Biochemist: The target is the glycine cleavage system H protein from Agaricomycetes, with this sequence: MFSVLRQVSRTGSFRPRYTEAHEAISFDDSSKLGTVYITDYAQSSLGDVVFVELAKVGEKVEKGDNIGAVESVKAASDIYAPVSGVVKEINEALNSQPGLLNKSPEDKGWLCKIEVSDPSEVESLMTEEQYVEHCKCPGA

The starting design is a 92-residue minibinder: PSEEEREELLLERLEALFESLMIKREKIKDIIFKFKERGKKSKAKRLRKAKRKAFDELRERLAEAESDEEVEKAREKREEEMEELIREGRAQ

Backbone model:
Amino acid sequence: MFSVLRQVSRTGSFRPRYTEAHEAISFDDSSKLGTVYITDYAQSSLGDVVFVELAKVGEKVEKGDNIGAVESVKAASDIYAPVSGVVKEINEALNSQPGLLNKSPEDKGWLCKIEVSDPSEVESLMTEEQYVEHCKCPGA
Amino acid sequence: PSEEEREELLLERLEALFESLMIKREKIKDIIFKFKERGKKSKAKRLRKAKRKAFDELRERLAEAESDEEVEKAREKREEEMEELIREGRAQ
Repeated sequence: MFSVLRQVSRTGSFRPRYTEAHEAISFDDSSKLGTVYITDYAQSSLGDVVFVELAKVGEKVEKGDNIGAVESVKAASDIYAPVSGVVKEINEALNSQPGLLNKSPEDKGWLCKIEVSDPSEVESLMTEEQYVEHCKCPGA
Repeated sequence: PSEEEREELLLERLEALFESLMIKREKIKDIIFKFKERGKKSKAKRLRKAKRKAFDELRERLAEAESDEEVEKAREKREEEMEELIREGRAQ
């Protein structure tokens, strides 16, 4: 018996969008919340993460504002807001378990959730296909 | 030692220092946030870059350290740099 659940997909609302700085946002149209994380490409380039700086709940941000940082054995990288909005949640587990960014960057290692003020900003970000092509650039 | 062994040692050193370094990191984070609230975007950016540089220098010193004494000196140097950044940030 084939697993029917593996053939059922959610279209549209769960497809992430990407920035050139390797942030990703998964926007949920029903809650208007965008979950921000770093990509698997970004975490592998960083190596073992030691410190994660998170945004503050209630912080108003504009697209491109610095909202945090990740520091690792290999590098330090700033995190920029992929969209404008208000920070509604932060992943406090990262304060004691920064390695979640390595083990589960796109799931348990989420950074924050932003209540998106302008959903059209989500549409302006790179699709997965565009992001994959971005990662093929020399020096990436 | 292999590159993987050197990176593992560096990780162990950074993790051992994690809690001792967190207080001043939080203070600098608060100063950066206050600059952003007051519209002082260039000051926030400069302080963030200085914090990043202090971490990069700590990482380099810990990677090169050959004794516990050198590790402690690297920690102390970074703490002095962070204290200076806090003083400068609060004066502005």

How does it sit?

Structural biologist: Two of its three helices meet the target. Binder Leu11, Leu14, Phe18, Leu21, Met22 and Phe55 cover a hydrophobic patch formed by target Val50, Phe51 and Val73. Binder Arg25, Lys36 and Lys51 form salt bridges with target Glu71, Glu59 and Glu53, respectively. All structures and binding effects here are computed and would need confirming by experiment.

Biochemist: Binder Phe18 rests on target Phe51, and binder Arg52 hydrogen-bonds to the backbone of target Ala76. Does Phe18Ala with Arg52Ala reduce the binder's modelled hold?

Structural biologist: Yes, the predicted hold is greatly reduced, and no reliable pose emerges. Trimming both side chains may remove too much contact, but neither mutation can be blamed alone. The starting design remains the parent sequence.

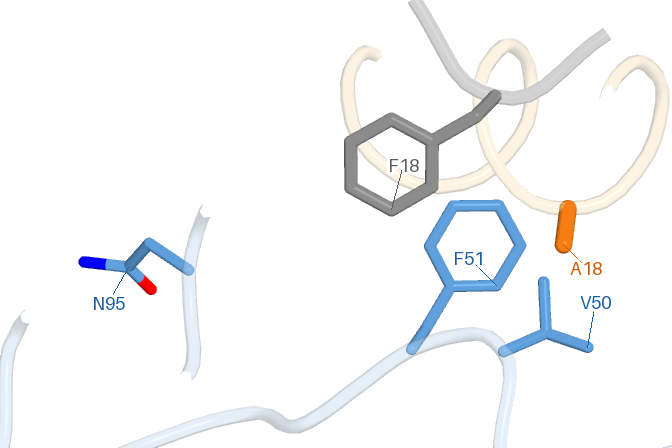
Phe18Ala is overlaid on the parent's pose, with the old side chain gray, the new one orange, and target Val50, Phe51 and Asn95 blue. Each close-up shows one of several predicted models, with close polar atoms joined by dashes; only those that persist from model to model count as bonds in the text.

Biochemist: Binder Ser42 and Glu84 have no lasting target contacts. If a candidate with Phe18Lys, Ser42Arg and Glu84Lys were built, would it beat the parent sequence?

Structural biologist: Probably not; it is predicted to fall far short, with no dependable placement. A charge beside the hydrophobic ring of target Phe51 is a plausible cause.

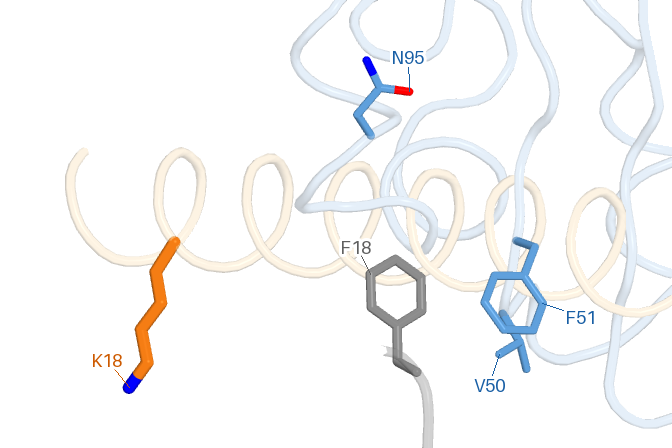
Phe18Lys is overlaid on the parent's pose near target Val50, Phe51 and Asn95.

Biochemist: Characterise Phe18Arg, Asp30Leu and Arg59Glu together. Binder Asp30 pairs with target Lys56, and binder Arg59 lies against target Val73 and Lys74.

Structural biologist: Predicted binding is severely impaired, and the pose is uncertain. Charge at position 18, a forfeited salt bridge and a new carboxylate facing an acidic target could each contribute.

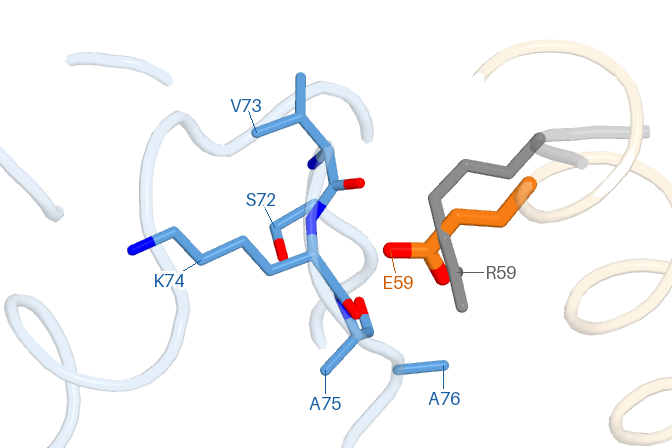
Arg59Glu is overlaid on the parent's pose beside target Ser72 through Ala76.

Biochemist: Does Lys51Arg with Arg52Ala loosen the predicted hold? The old residues contact target Glu53 and Ala76, respectively.

Structural biologist: No, the modelled hold becomes firmer, and this candidate becomes the parent sequence. Binder Arg51 keeps the salt bridge, while Ala52 only grazes target Ala76. Binder Lys41 and Arg48 gain bridges to target Asp65 and Asp78, so the helix may settle better against these acidic residues.

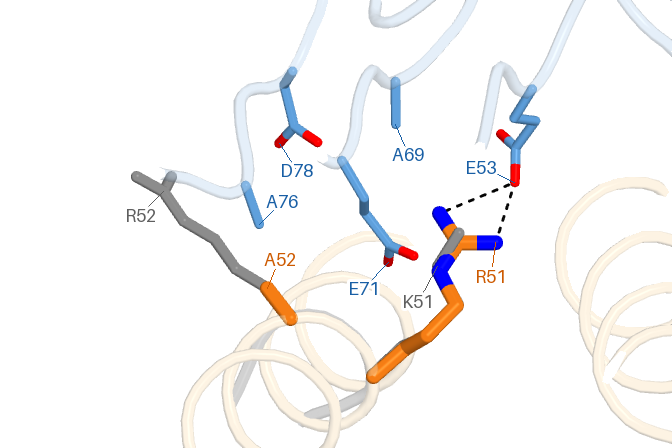
Lys51Arg and Arg52Ala appear with target Glu53, Glu71, Ala76 and Asp78.

Biochemist: Suppose Arg51Lys and Ala52Arg undo those mutations, while Lys43Leu replaces a residue without steady target contact. Is that candidate predicted to bind better?

Structural biologist: No; it is expected to fall well short and has no convincing pose. This is simply the starting design plus Lys43Leu, and the contacts do not explain so large a drop.

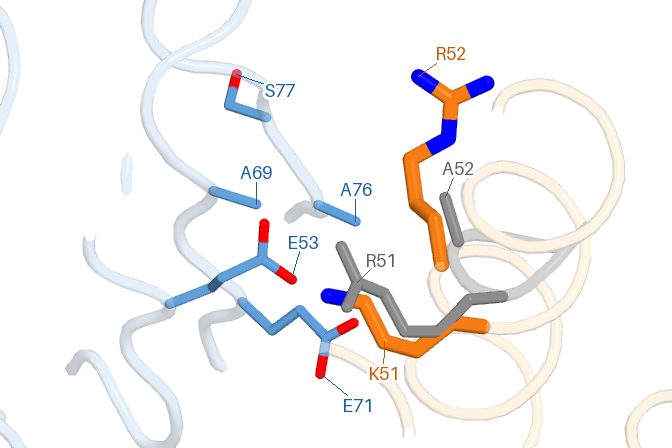
Ala52Arg and Arg51Lys are overlaid on the parent's pose near target Glu53, Glu71 and Ala76.

Biochemist: Describe the effect of Leu11Val, Lys29Gln and Phe33Ala. Binder Leu11 touches target Asp48 and Val73, Lys29 touches target Glu53, and Phe33 spans target Lys56 and Glu59.

Structural biologist: Computed binding is impaired. Binder Val11 and Gln29 keep those partners, but Ala33 no longer reaches target Glu59, and binder Arg48 loses its salt bridge. An aromatic ring at position 33 may cover the carbon stems of the target's charged side chains better than a methyl group does.

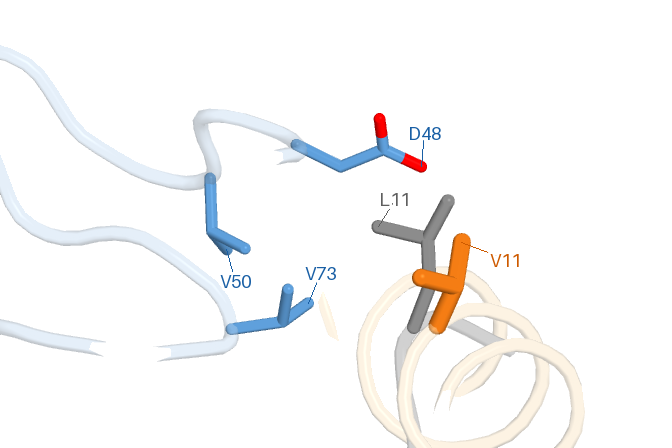
Leu11Val appears with target Asp48, Val50 and Val73.

Biochemist: Do Glu15Gln, Phe18Ala and Ser42Gly weaken the computed hold? Of the old residues, only Phe18 has a steady partner, target Phe51.

Structural biologist: No, the predicted hold is firmer, and all three are carried forward. Binder Gln15 brushes target Val50, while Ala18 and Gly42 make no lasting contact, leaving the gain largely unexplained. Phe18Ala and Arg52Ala fare badly as a pair in the starting design, so their effect seems to depend on the surrounding sequence.

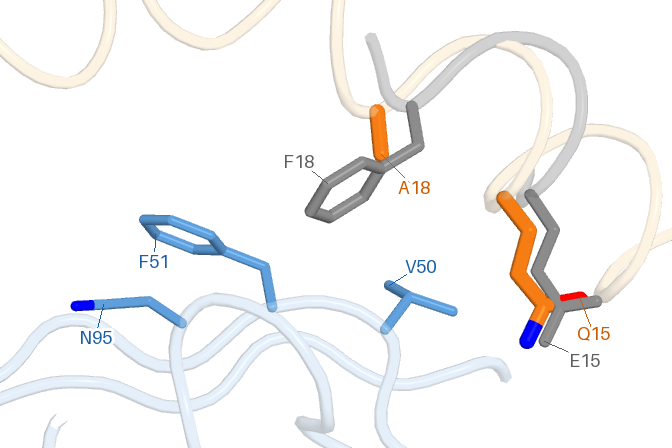
Phe18Ala and Glu15Gln appear with target Val50, Phe51 and Asn95.

Biochemist: Lys27Gln, Lys40Glu and Lys43Leu replace lysines that do not steadily engage the target. Would this candidate outdo the parent sequence?

Structural biologist: Probably not; they are predicted to be about even, so the parent stays. The new residues also remain out of contact, which probably explains the tolerance.

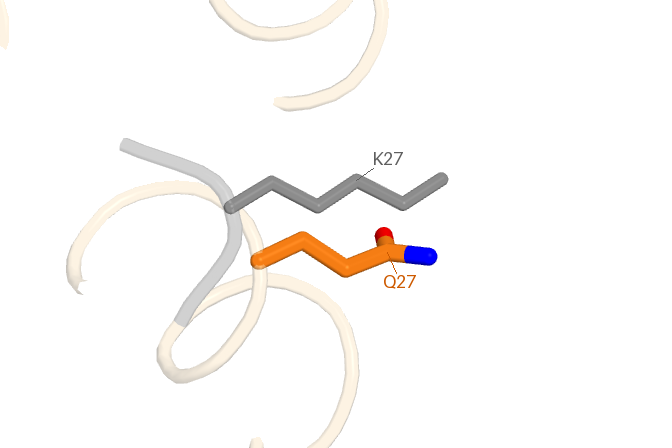
Lys27Gln is shown with no target residue close enough to draw.

Biochemist: Characterise Lys36Arg, Arg48Ile and Phe55Met. Binder Lys36 engages target Glu59 and Asn66, Arg48 meets target Asn66 and Asp78, and Phe55 lies on target Val50, Glu71 and Ser72.

Structural biologist: Modelled binding is much poorer. Binder Arg36 keeps both partners, and Met55 touches target Phe51 and Glu71. However, binder Ile48 cannot pair with target Asp78, and the bridge from binder Lys41 to target Asp65 also goes. Losing those charge pairs, the aromatic ring or both may be responsible.

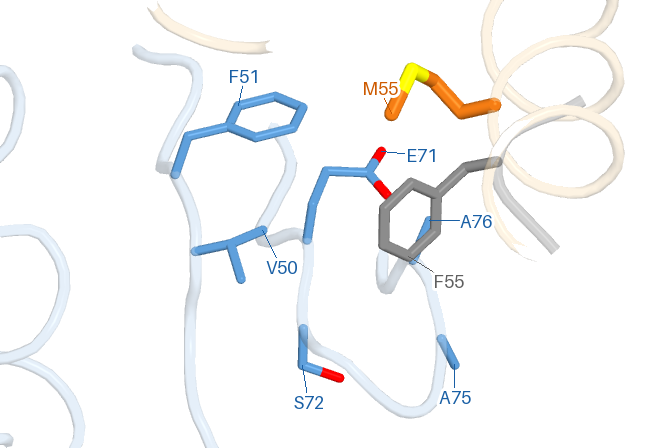
Phe55Met appears with target Val50, Phe51, Glu71 and Ser72.

Biochemist: Do Leu10Gln, Lys29Leu and Arg48Trp reduce the predicted hold? Binder Leu10 skims target Val73, Lys29 contacts target Glu53 and the Leu54 backbone, and Arg48 pairs with target Asp78.

Structural biologist: Yes, the expected hold drops sharply, with no trustworthy pose. Hydrophobic replacements for two basic residues probably suit this acidic surface poorly.

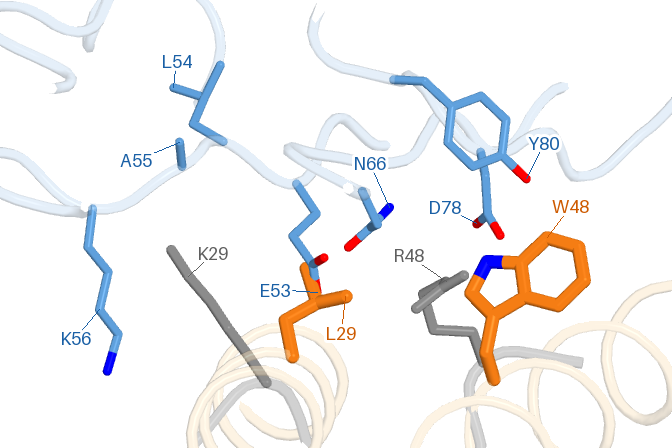
Arg48Trp and Lys29Leu are overlaid on the parent's pose near target Glu53, Leu54, Asn66 and Asp78.

Biochemist: Would Lys29Asn, Phe33Tyr and Glu57Ala beat the parent sequence? Binder Lys29 has those same contacts, Phe33 covers target Lys56 and Glu59, and binder Glu57 has no regular partner.

Structural biologist: Most likely, yes; predicted binding improves, making this the parent sequence. Binder Asn29 still touches target Glu53, without the backbone hydrogen bond, and Tyr33 keeps both partners. Binder Ala18, Leu21 and Phe55 now close onto target Phe51. Tyrosine may suit its charged surroundings by adding a hydroxyl to the ring, though no mutation is isolated here.

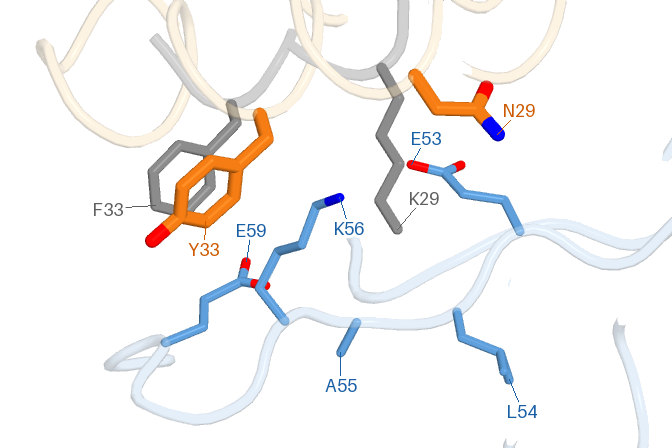
Phe33Tyr and Lys29Asn appear with target Glu53, Leu54, Lys56 and Glu59.

Biochemist: Describe the outcome of Arg25Lys with Lys36Trp. Binder Arg25 contacts target Phe51 and Glu71, while Lys36 bridges to target Glu59 and hydrogen-bonds to target Asn66.

Structural biologist: Computed binding is heavily impaired. Binder Lys25 keeps both contacts, but Trp36 merely leans on target Glu59 and Asp65, and binder Arg48 loses its bridge. The likelier cause is the missing amino group at position 36, whose charge and hydrogen bonds go unreplaced.

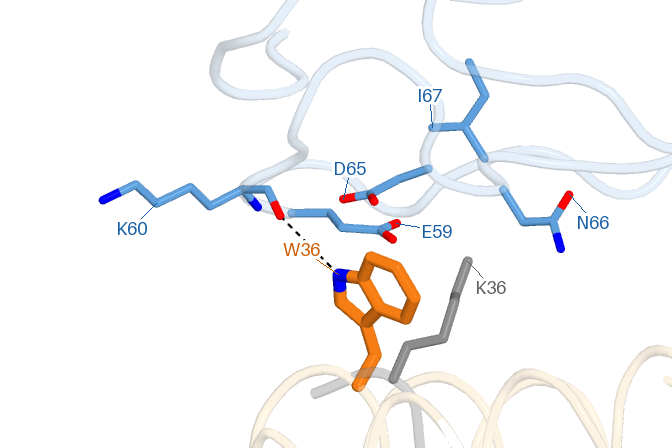
Lys36Trp appears with target Glu59, Asp65 and Asn66.

Biochemist: Do Glu19Pro, Lys73Glu and Arg78Tyr loosen the modelled hold? None of the old residues consistently touches the target.

Structural biologist: No, the predicted hold is essentially unaffected, and the parent is kept. The replacements make no steady contact either. Even proline, which often disrupts helices, appears tolerated here.

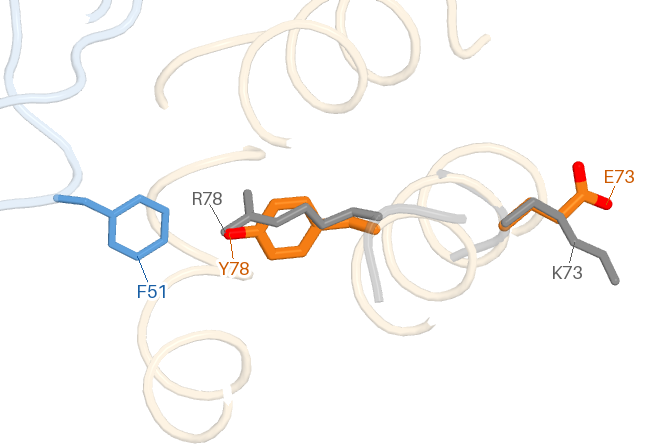
Arg78Tyr and Lys73Glu are shown with target Phe51.

Biochemist: If built, would a candidate with Asn29Leu, Asp30Pro and Arg59Asn be expected to bind better? Binder Asn29 touches target Glu53, Asp30 pairs with target Lys56, and Arg59 hydrogen-bonds to the backbone of target Val73.

Structural biologist: No; it is predicted to trail far behind, without a settled pose. Proline forfeits a salt bridge and may distort helix 1 at the interface, while asparagine at position 59 may be too short to reach the target backbone.

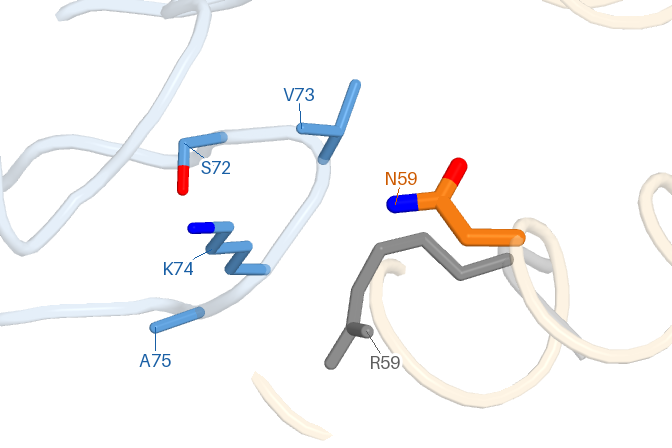
Arg59Asn is overlaid on the parent's pose beside target Ser72 through Ala75.

Biochemist: Characterise Leu14Val, Lys36Thr and Phe55Asn. Binder Leu14 covers target Val50 and Val73, Lys36 engages target Glu59 and Asn66, and Phe55 meets target Phe51, Glu71 and Ser72.

Structural biologist: Expected binding is far weaker, and the binder cannot be placed reliably. All three side chains shrink, plausibly eroding both hydrophobic packing and polar bonds.

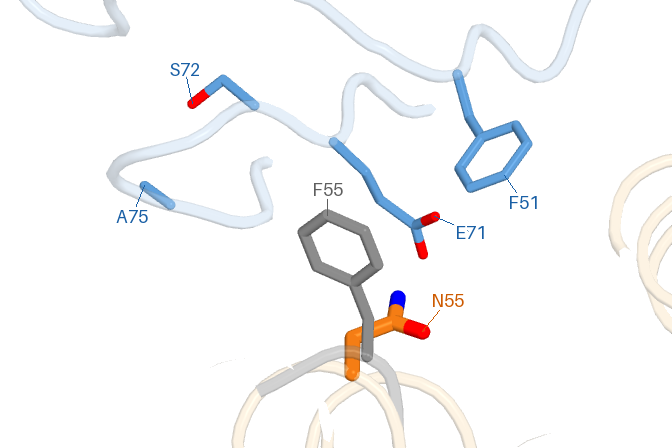
Phe55Asn is overlaid on the parent's pose near target Phe51, Glu71 and Ser72.

Biochemist: Do Leu11Asn, Ala18Leu and Arg25Trp reduce the predicted hold? Binder Leu11 touches target Asp48 and Val73, the other two touch target Phe51, and Arg25 also pairs with target Glu71.

Structural biologist: Yes, the modelled hold is much reduced. Binder Leu18 reaches target Val50 and Phe51, and Trp25 spreads across target Phe51, Val52, Glu53 and Glu71. Yet the salt bridge from position 25 disappears, Asn11 loses target Asp48, and binder Arg48 switches from target Asp78 to Glu53. Extra bulk apparently cannot make up for those changes.

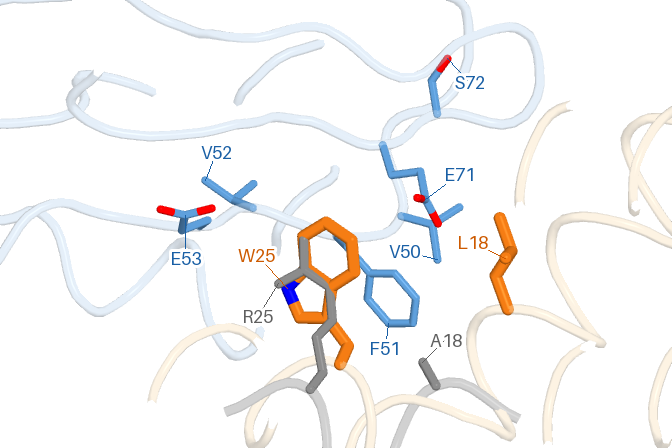
Arg25Trp and Ala18Leu appear with target Val50, Phe51, Glu53 and Glu71.

Biochemist: Would Leu10Lys, Leu21Val and Arg59Met surpass the parent sequence? Binder Leu10 grazes target Val73, Arg59 bonds to that residue's backbone, and Leu21 rests on target Phe51.

Structural biologist: Probably not; predicted binding falls far short. Binder Lys10 and Val21 keep similar contacts, but Met59 touches target Val73 without the hydrogen bond, and binder Leu14 and Ala18 lose contact with target Val73 and Phe51, respectively. Arginine may help seat the binder over that patch.

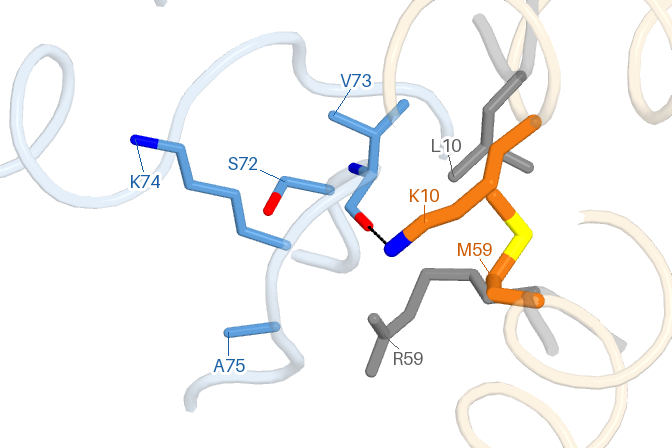
Arg59Met and Leu10Lys appear beside target Ser72 through Ala75.

Biochemist: Which design is best overall?

Structural biologist: The one carrying Glu15Gln, Phe18Ala, Lys29Asn, Phe33Tyr, Ser42Gly, Lys51Arg, Arg52Ala and Glu57Ala. It has a confidently modelled interface and is predicted to bind far better than the starting design. Its sequence is: PSEEEREELLLERLQALAESLMIKREKINDIIYKFKERGKKGKAKRLRKARAKAFDALRERLAEAESDEEVEKAREKREEEMEELIREGRAQ

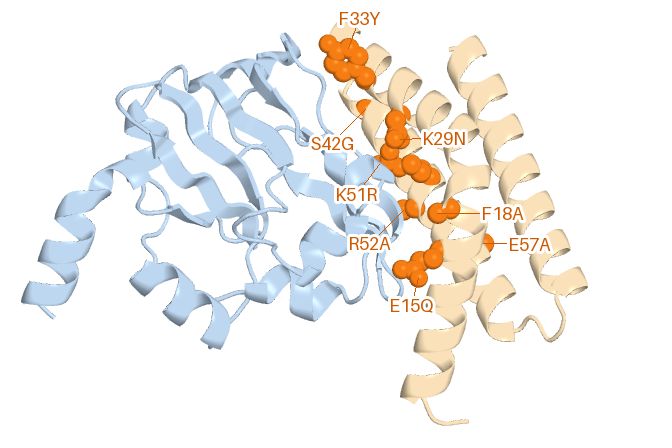
The whole complex shows the target in pale blue and the binder in pale orange, with side chains that differ from the start as orange spheres.

Biochemist: What does this target want from a binder?

Structural biologist: The predictions favor a hydrophobic centre bordered by long basic side chains. Binder Leu11 and Leu14 cover target Val73, while binder Ala18, Leu21, Met22 and Phe55 surround target Phe51. Binder Arg25, Lys36, Lys41, Arg48 and Arg51 pair with target Glu71, Glu59, Asp65, Asp78 and Glu53, respectively. Binder Asp30 and an aromatic ring at position 33 meet target Lys56, and binder Arg59 donates a hydrogen bond to the backbone of target Val73.

Because the mutations come in groups, individual preferences are inferences. Still, the predictions argue against a positive charge at binder position 18, removing the rings at 33 or 55, and trading the basic residues at 25, 36, 48 or 59 for hydrophobic ones, even when the replacement touches more of the target.